# Side-chain changes in a minibinder against a copper-binding protein

The target is a copper-binding protein from Alphaproteobacteria.

Target sequence: MTEPKRKSRMMRKFMMAAAISAFSTVALAQTAPVDGQITKIDQAQGKITLKHGPIKNLDMDGMTMVFAVAEPAMLKAVKVGDKVKFEADRVNGRLTVTMIAKAN

Starting binder sequence: SQKELERAIMIVMIKIAETKKRIKRLRRRLAAGIDPVRTMRQIRRLERRVRRLYRILMKLQKELDN

Predicted complex (target, then binder):
Amino acid sequence: MTEPKRKSRMMRKFMMAAAISAFSTVALAQTAPVDGQITKIDQAQGKITLKHGPIKNLDMDGMTMVFAVAEPAMLKAVKVGDKVKFEADRVNGRLTVTMIAKAN
Amino acid sequence: SQKELERAIMIVMIKIAETKKRIKRLRRRLAAGIDPVRTMRQIRRLERRVRRLYRILMKLQKELDN
């Protein structure tokens, strides 16, 4: 009967460290989506107008703003009046919705 | 033009972010009790600037939405 305790214990310690690192990565992914309500959709120009709450990564208070969309398909999943959760960032110098989903 | 409006919007947003950072630093000074009357006055002045900048941003956004 072999006694590989030292090697097995060292592997468990590495796995715990990796799990802790994974939790740290999950914490970074906790960027809160922004609450908003769609007031206008322009499918031809790929634009959406949102009355939104604060957007921390843009250092912006709640207001109504026009955004481009990262993917045209995002506009097909929503309609004017929908309450949504979304993320936005600067993409090529444009305010751009990078994720959007109905809140209800 | 739409591209000029988008540039102006970006510039105004940068100015808002910079002004908010200055307010945040002054609020830390206020919380530390450093020169509270003057610090409060500075904060109020910068808050008025942020409100003016948001009014400009809203006008630019309305033009972009047209």

All structures and binding effects described here are computed predictions, and none is an experimental measurement.

## Helix 1, the acidic loop and target Arg90

With Lys20Ala, the binder is predicted to end up binding far worse than the starting design. In the first helix, binder Lys20 donates a hydrogen bond to the backbone of target Asp59 and forms a salt bridge with Asp61 in the same loop. Alanine can do neither, and the candidate cannot be placed reliably on the target, which suggests that the lysine is an anchor. The starting design remains the parent, the best design so far and the basis for the next change.

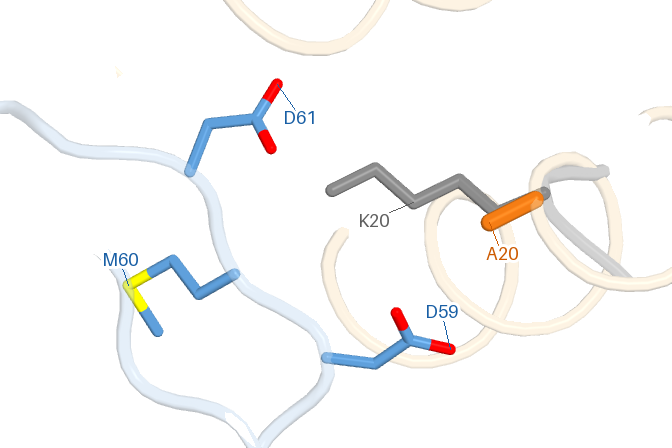
Lys20Ala is overlaid on the parent's pose beside target Asp59, Met60 and Asp61, with the old side chain in gray, the new one in orange and target residues in blue. The close-ups each come from a single predicted structure, whose polar contacts are dashed; only those that persist from model to model count as bonds in the text.

Against the parent, Ile14Asp is predicted to make a far better binder. The isoleucine only grazes target Arg90, whereas the aspartate forms a salt bridge with it. The likely gain comes from giving that positive charge a partner where it previously faced hydrocarbon. Asp14 is carried forward.

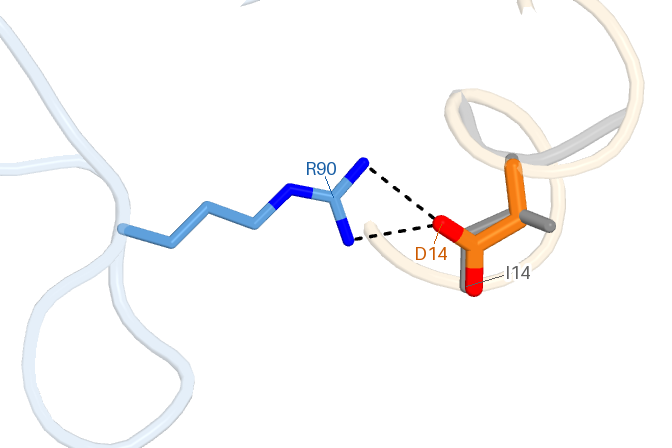
Ile14Asp is shown with target Arg90.

The Met10Ser candidate loses heavily to this new parent on predicted affinity. Binder Met10 lies against target Arg90, Gly93 and Leu95, a surface that a long, flexible side chain can follow. Serine just reaches the first two, and binder Ala17 also loses its contact with target Asp59. Serine is probably too small and polar to cover this patch, and the parent keeps Met10.

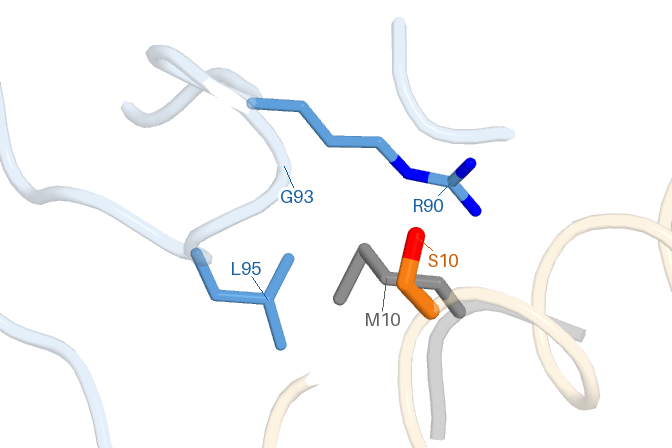
Met10Ser is shown with target Arg90, Gly93 and Leu95.

## Helix 2 and the target's strands

The Leu57Asp+Asp65Asn candidate loses a great deal of modelled affinity. In the parent's second helix, Leu57 rests on target Met63 and Met65. Binder Asp65 holds target Lys40 through both a backbone hydrogen bond and a salt bridge, hydrogen-bonds to Thr49 and touches Val66. The candidate has no dependable bound arrangement and is dropped. A charge against two methionines should be costly, as should neutralizing the partner of Lys40, but the two effects cannot be separated.

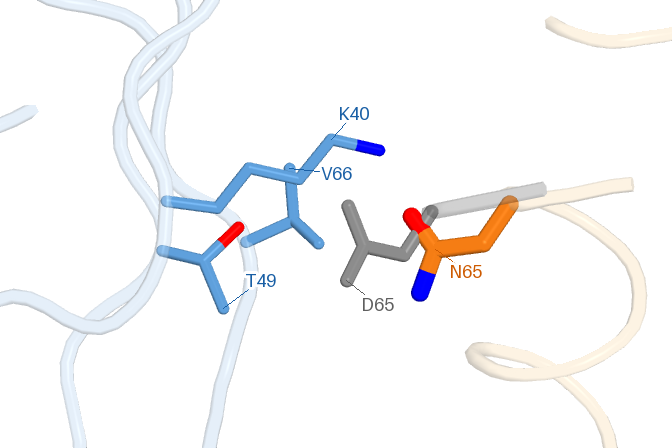
Asp65Asn is overlaid on the parent's pose near target Lys40, Thr49 and Val66.

It would seem that Met58Arg+Leu64Tyr leaves predicted affinity higher. Binder position 58 only brushes target Met63 with either side chain. At binder position 64, tyrosine keeps the leucine's contact with target Val66 and adds packing and a backbone hydrogen bond with target Lys47. An aromatic ring can lie well along a lysine's hydrocarbon stem, which offers a plausible explanation, although neither change is tested alone. Both enter the parent.

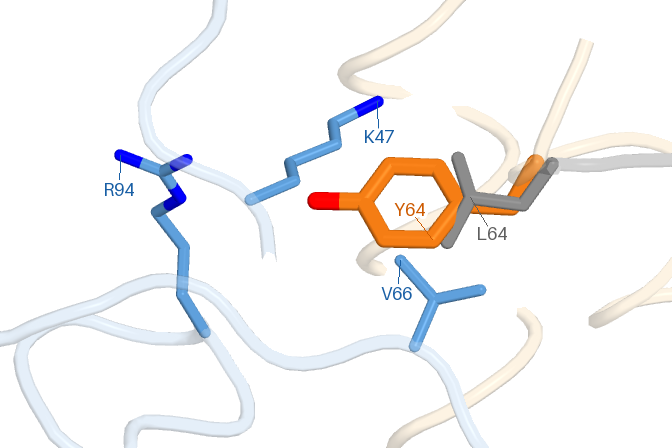
Leu64Tyr is shown with target Lys47, Val66 and Arg94.

As for Gln61Tyr+Asp65Pro, the binder is expected to bind far worse. Binder Gln61 sits against target Met65 and hydrogen-bonds to the backbone of Val66, a geometry that a bulky tyrosine is unlikely to reproduce. Proline removes the carboxylate that serves target Lys40 and Thr49, and it may distort the end of the helix. Either could explain why no convincing complex emerges, and neither is kept.

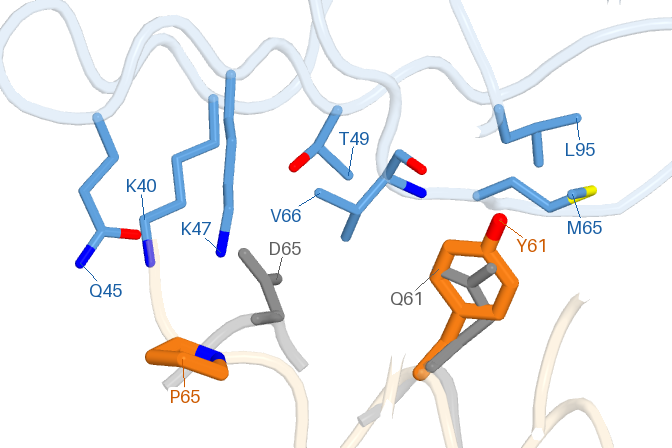
Gln61Tyr+Asp65Pro is overlaid on the parent's pose among target residues including Lys40, Thr49, Met65 and Val66.

## Helix 1 around target Asp59

Ala17Gln is predicted to leave the binder about as good as its parent. Glutamine retains the alanine's contact with target Asp59 and adds hydrogen bonds to target Arg90 and the backbone of target Leu58. These extra contacts do not explain the tie, though the cost of ordering and desolvating a flexible polar side chain may cancel their benefit. Ala17 stays.

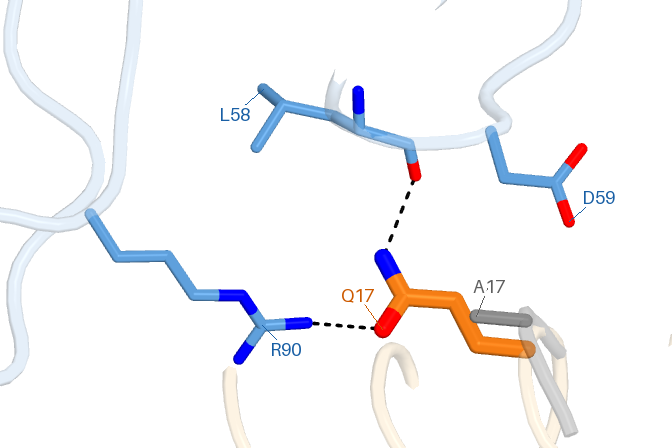
Ala17Gln is shown with target Leu58, Asp59 and Arg90.

Lys20Ala, now made in the current parent, loses on computed affinity by a wide margin. Here the lysine lies against target Asp59, bonds to its backbone and pairs with target Asp61. Without it the binder's placement again becomes uncertain, so the improvements elsewhere apparently cannot stand in for this anchor. Lys20 is retained.

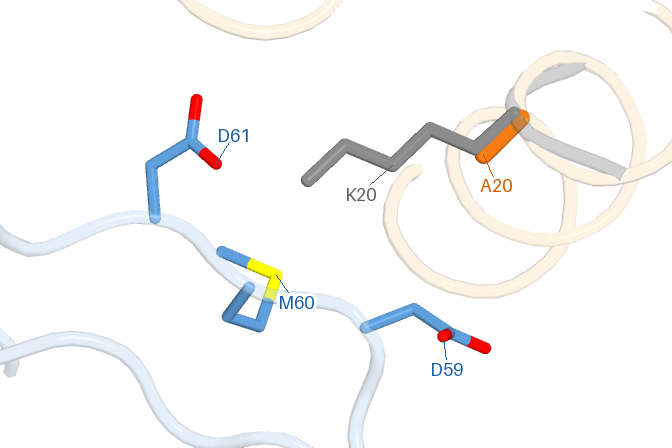
Lys20Ala is overlaid on the current parent's pose beside target Asp59, Met60 and Asp61.

The Lys24Arg candidate gains predicted affinity. Binder Lys24, one helical turn beyond Lys20, makes no persistent contact with the target, but arginine forms a salt bridge with target Asp59. Because the charge is unchanged, the gain probably reflects the longer reach and broader hydrogen-bonding group of arginine. The contact between binder Ala17 and target Asp59 disappears, yet Arg24 is carried forward.

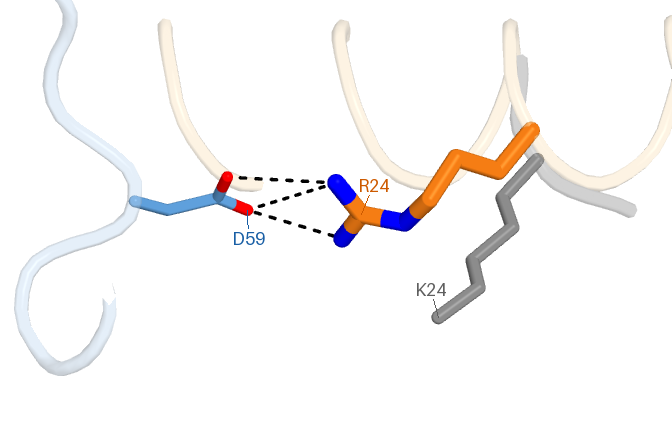
Lys24Arg is shown with target Asp59.

## The methionine patch and its basic neighbours

Gln61Met+Tyr64Asp would seem to leave modelled affinity lower. Binder Met61 packs against target Met65 and Val66 but cannot make the glutamine's hydrogen bond to the strand backbone. Binder Asp64 still touches Val66 and trades the tyrosine's contacts with target Lys47 for a salt bridge. Elsewhere, binder Asp65 gains packing against target Thr49, while binder Gln2 and Glu6 lose contacts with target Lys47 and Arg94, respectively. The missing glutamine bond is a reasonable suspect, though the pair does not isolate it. The parent stands.

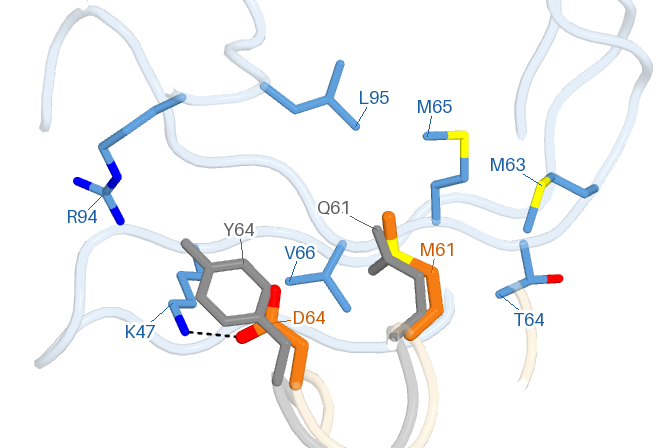
Gln61Met+Tyr64Asp is shown with target residues including Lys47, Met65 and Val66.

With Tyr54Lys, the binder ends up binding far worse in the prediction. Binder Tyr54, on helix 2, spreads across target Met60, Asp61 and Met63 and hydrogen-bonds to the Asp61 backbone. Lysine might look suitable beside an acidic loop, but the candidate finds no well-defined position and is set aside. The site appears to need the tyrosine's particular packing and bonding more than another positive charge.

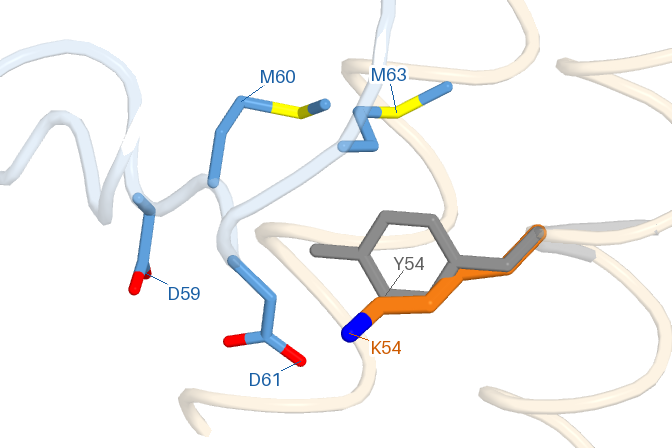
Tyr54Lys is overlaid on the parent's pose beside target Asp59, Met60, Asp61 and Met63.

Against the parent, Met10Glu+Asp65Ala is predicted to give a poorer binder. Binder Glu10 keeps contact with target Gly93 but loses the methionine's packing against Arg90, and forms no salt bridge in return. Binder Ala65 preserves only the backbone hydrogen bond to target Lys40, giving up the salt bridge and the contact with Val66. Both changes thin the interface, so either may contribute, and neither is adopted.

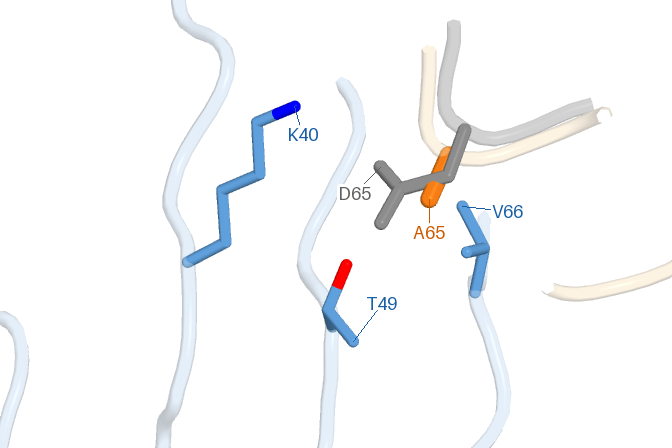
Asp65Ala is shown with target Lys40, Thr49 and Val66.

The Met13Val+Tyr64Glu candidate beats the parent on predicted affinity. Binder Met13, on helix 1, touches target Leu58, Met60, Met65 and Leu95, while valine reaches only Met60 and Leu95. Binder Glu64 stays against target Val66 and replaces the tyrosine's contacts with Lys47 by a salt bridge. Binder Asp65 gains packing against target Thr49 but loses its salt bridge to Lys40, and the contacts of binder Gln2 and Glu6 drop out as before.

With so much lost, the contacts do not readily explain the gain. Glu64 makes the same interactions as Asp64 in the earlier, losing pair, so that salt bridge alone is no guarantee. The accompanying change or the longer reach of glutamate may make the difference. Val13 and Glu64 both pass into the parent.

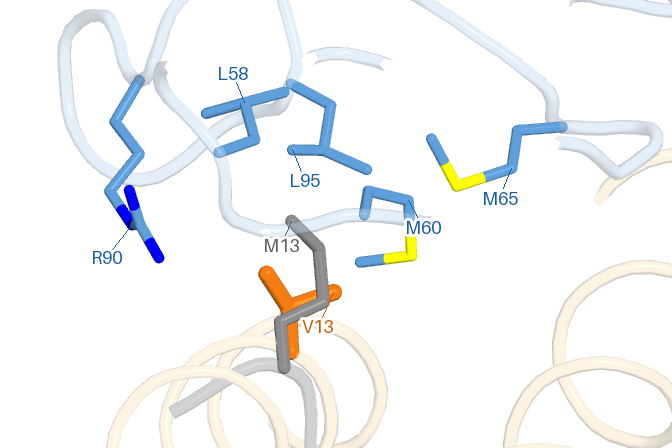
Met13Val is shown with target Leu58, Met60, Met65, Arg90 and Leu95.

## The acidic loop and the end of helix 2

The Lys20Tyr candidate suffers a large loss of computed affinity. Tyrosine offers bulk and a hydrogen-bond donor, but no charge to pair with target Asp61, and the binder has no trustworthy placement. Since both a small and a large neutral residue fare badly here, the lysine's charged tip, which also bonds to the target's Asp59 backbone, is probably what counts. The parent is unchanged.

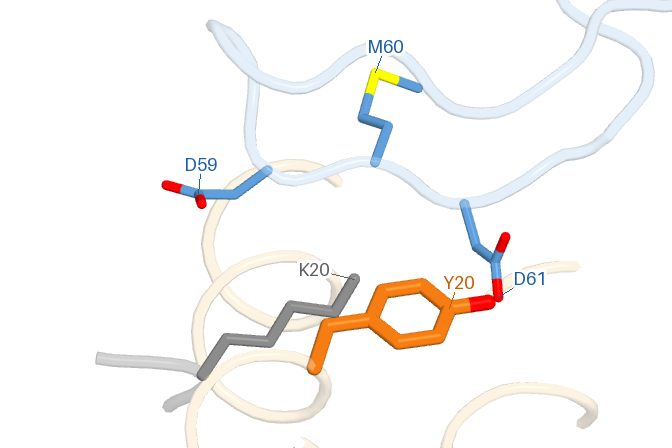
Lys20Tyr is shown with target Asp59, Met60 and Asp61.

It appears that Ile9Tyr+Asp65Arg leaves predicted affinity far lower. Binder Ile9 scarcely meets target Leu95, while tyrosine finds a contact with target Met65. Binder Arg65 keeps the backbone bond to target Lys40 and the packing against Thr49, but loses the Thr49 hydrogen bond and the Val66 contact. Binder Tyr54 and Leu57 also lose their packing against target Met60. Repulsion near Lys40 or a shift caused by the larger ring could be responsible, and the pair is discarded.

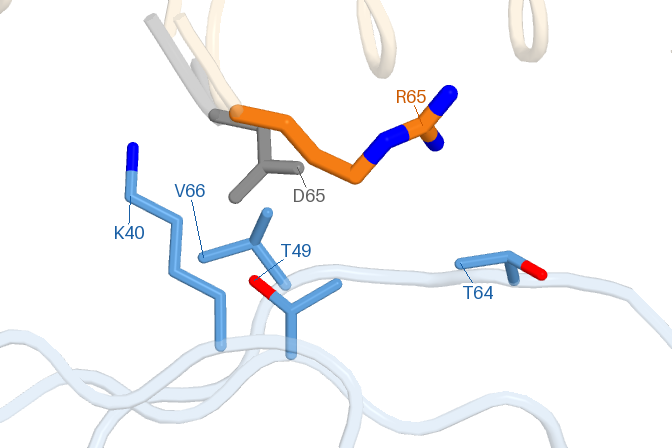
Asp65Arg is shown with target Lys40, Thr49, Thr64 and Val66.

As for Ile9Met+Tyr54Phe, the binder is modelled as binding far worse, and no reliable complex forms. Phenylalanine retains the ring at binder position 54 but lacks the hydroxyl, the likely donor to the target's Asp61 backbone. It is tempting to blame that loss, given how little binder Ile9 touches the target. However, both candidates that alter position 9 do very poorly, so a role for the isoleucine cannot be excluded. Neither change is kept.

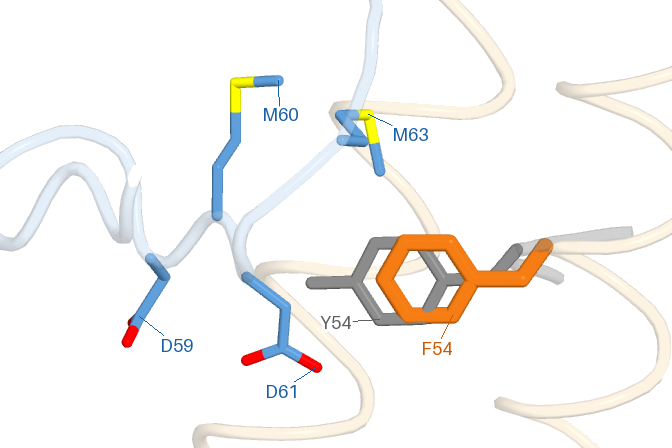
Tyr54Phe is shown with target Asp59, Met60, Asp61 and Met63.

## The whole interface

The best design overall is the Met13Val+Tyr64Glu candidate. Relative to the start it carries Met13Val+Ile14Asp+Lys24Arg+Met58Arg+Leu64Glu, and it is predicted to bind far better, through a confidently modelled interface.

Final binder sequence: SQKELERAIMIVVDKIAETKKRIRRLRRRLAAGIDPVRTMRQIRRLERRVRRLYRILRKLQKEEDN

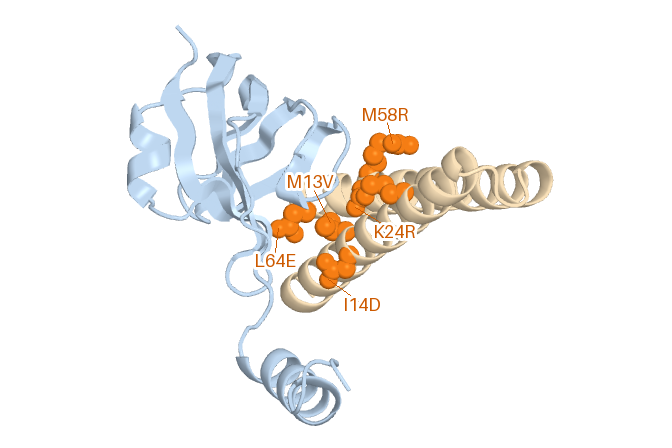
The final complex is shown with the target in pale blue, the binder in pale orange and the side chains that differ from the start as orange spheres.

The predictions favor a binder that surrounds a nonpolar centre with well-placed charges. The target's acidic loop calls for lysine at binder position 20 and arginine at 24, while target Arg90 is well served by aspartate at 14. In the centre, binder Met10, Val13, Tyr54 and Leu57 cover target Met60, Met63 and Leu95, and binder Tyr54 and Gln61 supply hydrogen bonds to the target's backbone. At the end of helix 2, the favored design sets Glu64 against target Lys47 and Asp65 against target Lys40 and Thr49, although the evidence for positions 13, 57, 61, 64 and 65 comes only from paired changes.

The predictions argue most directly against neutralizing binder Lys20, shrinking Met10 to serine or replacing Tyr54 with lysine. More tentatively, they disfavor an acid at binder position 57, removal of the hydrogen-bonding groups at 54 and 61, and replacement of Asp65. Extra contacts alone, as with glutamine at 17, need not raise predicted affinity.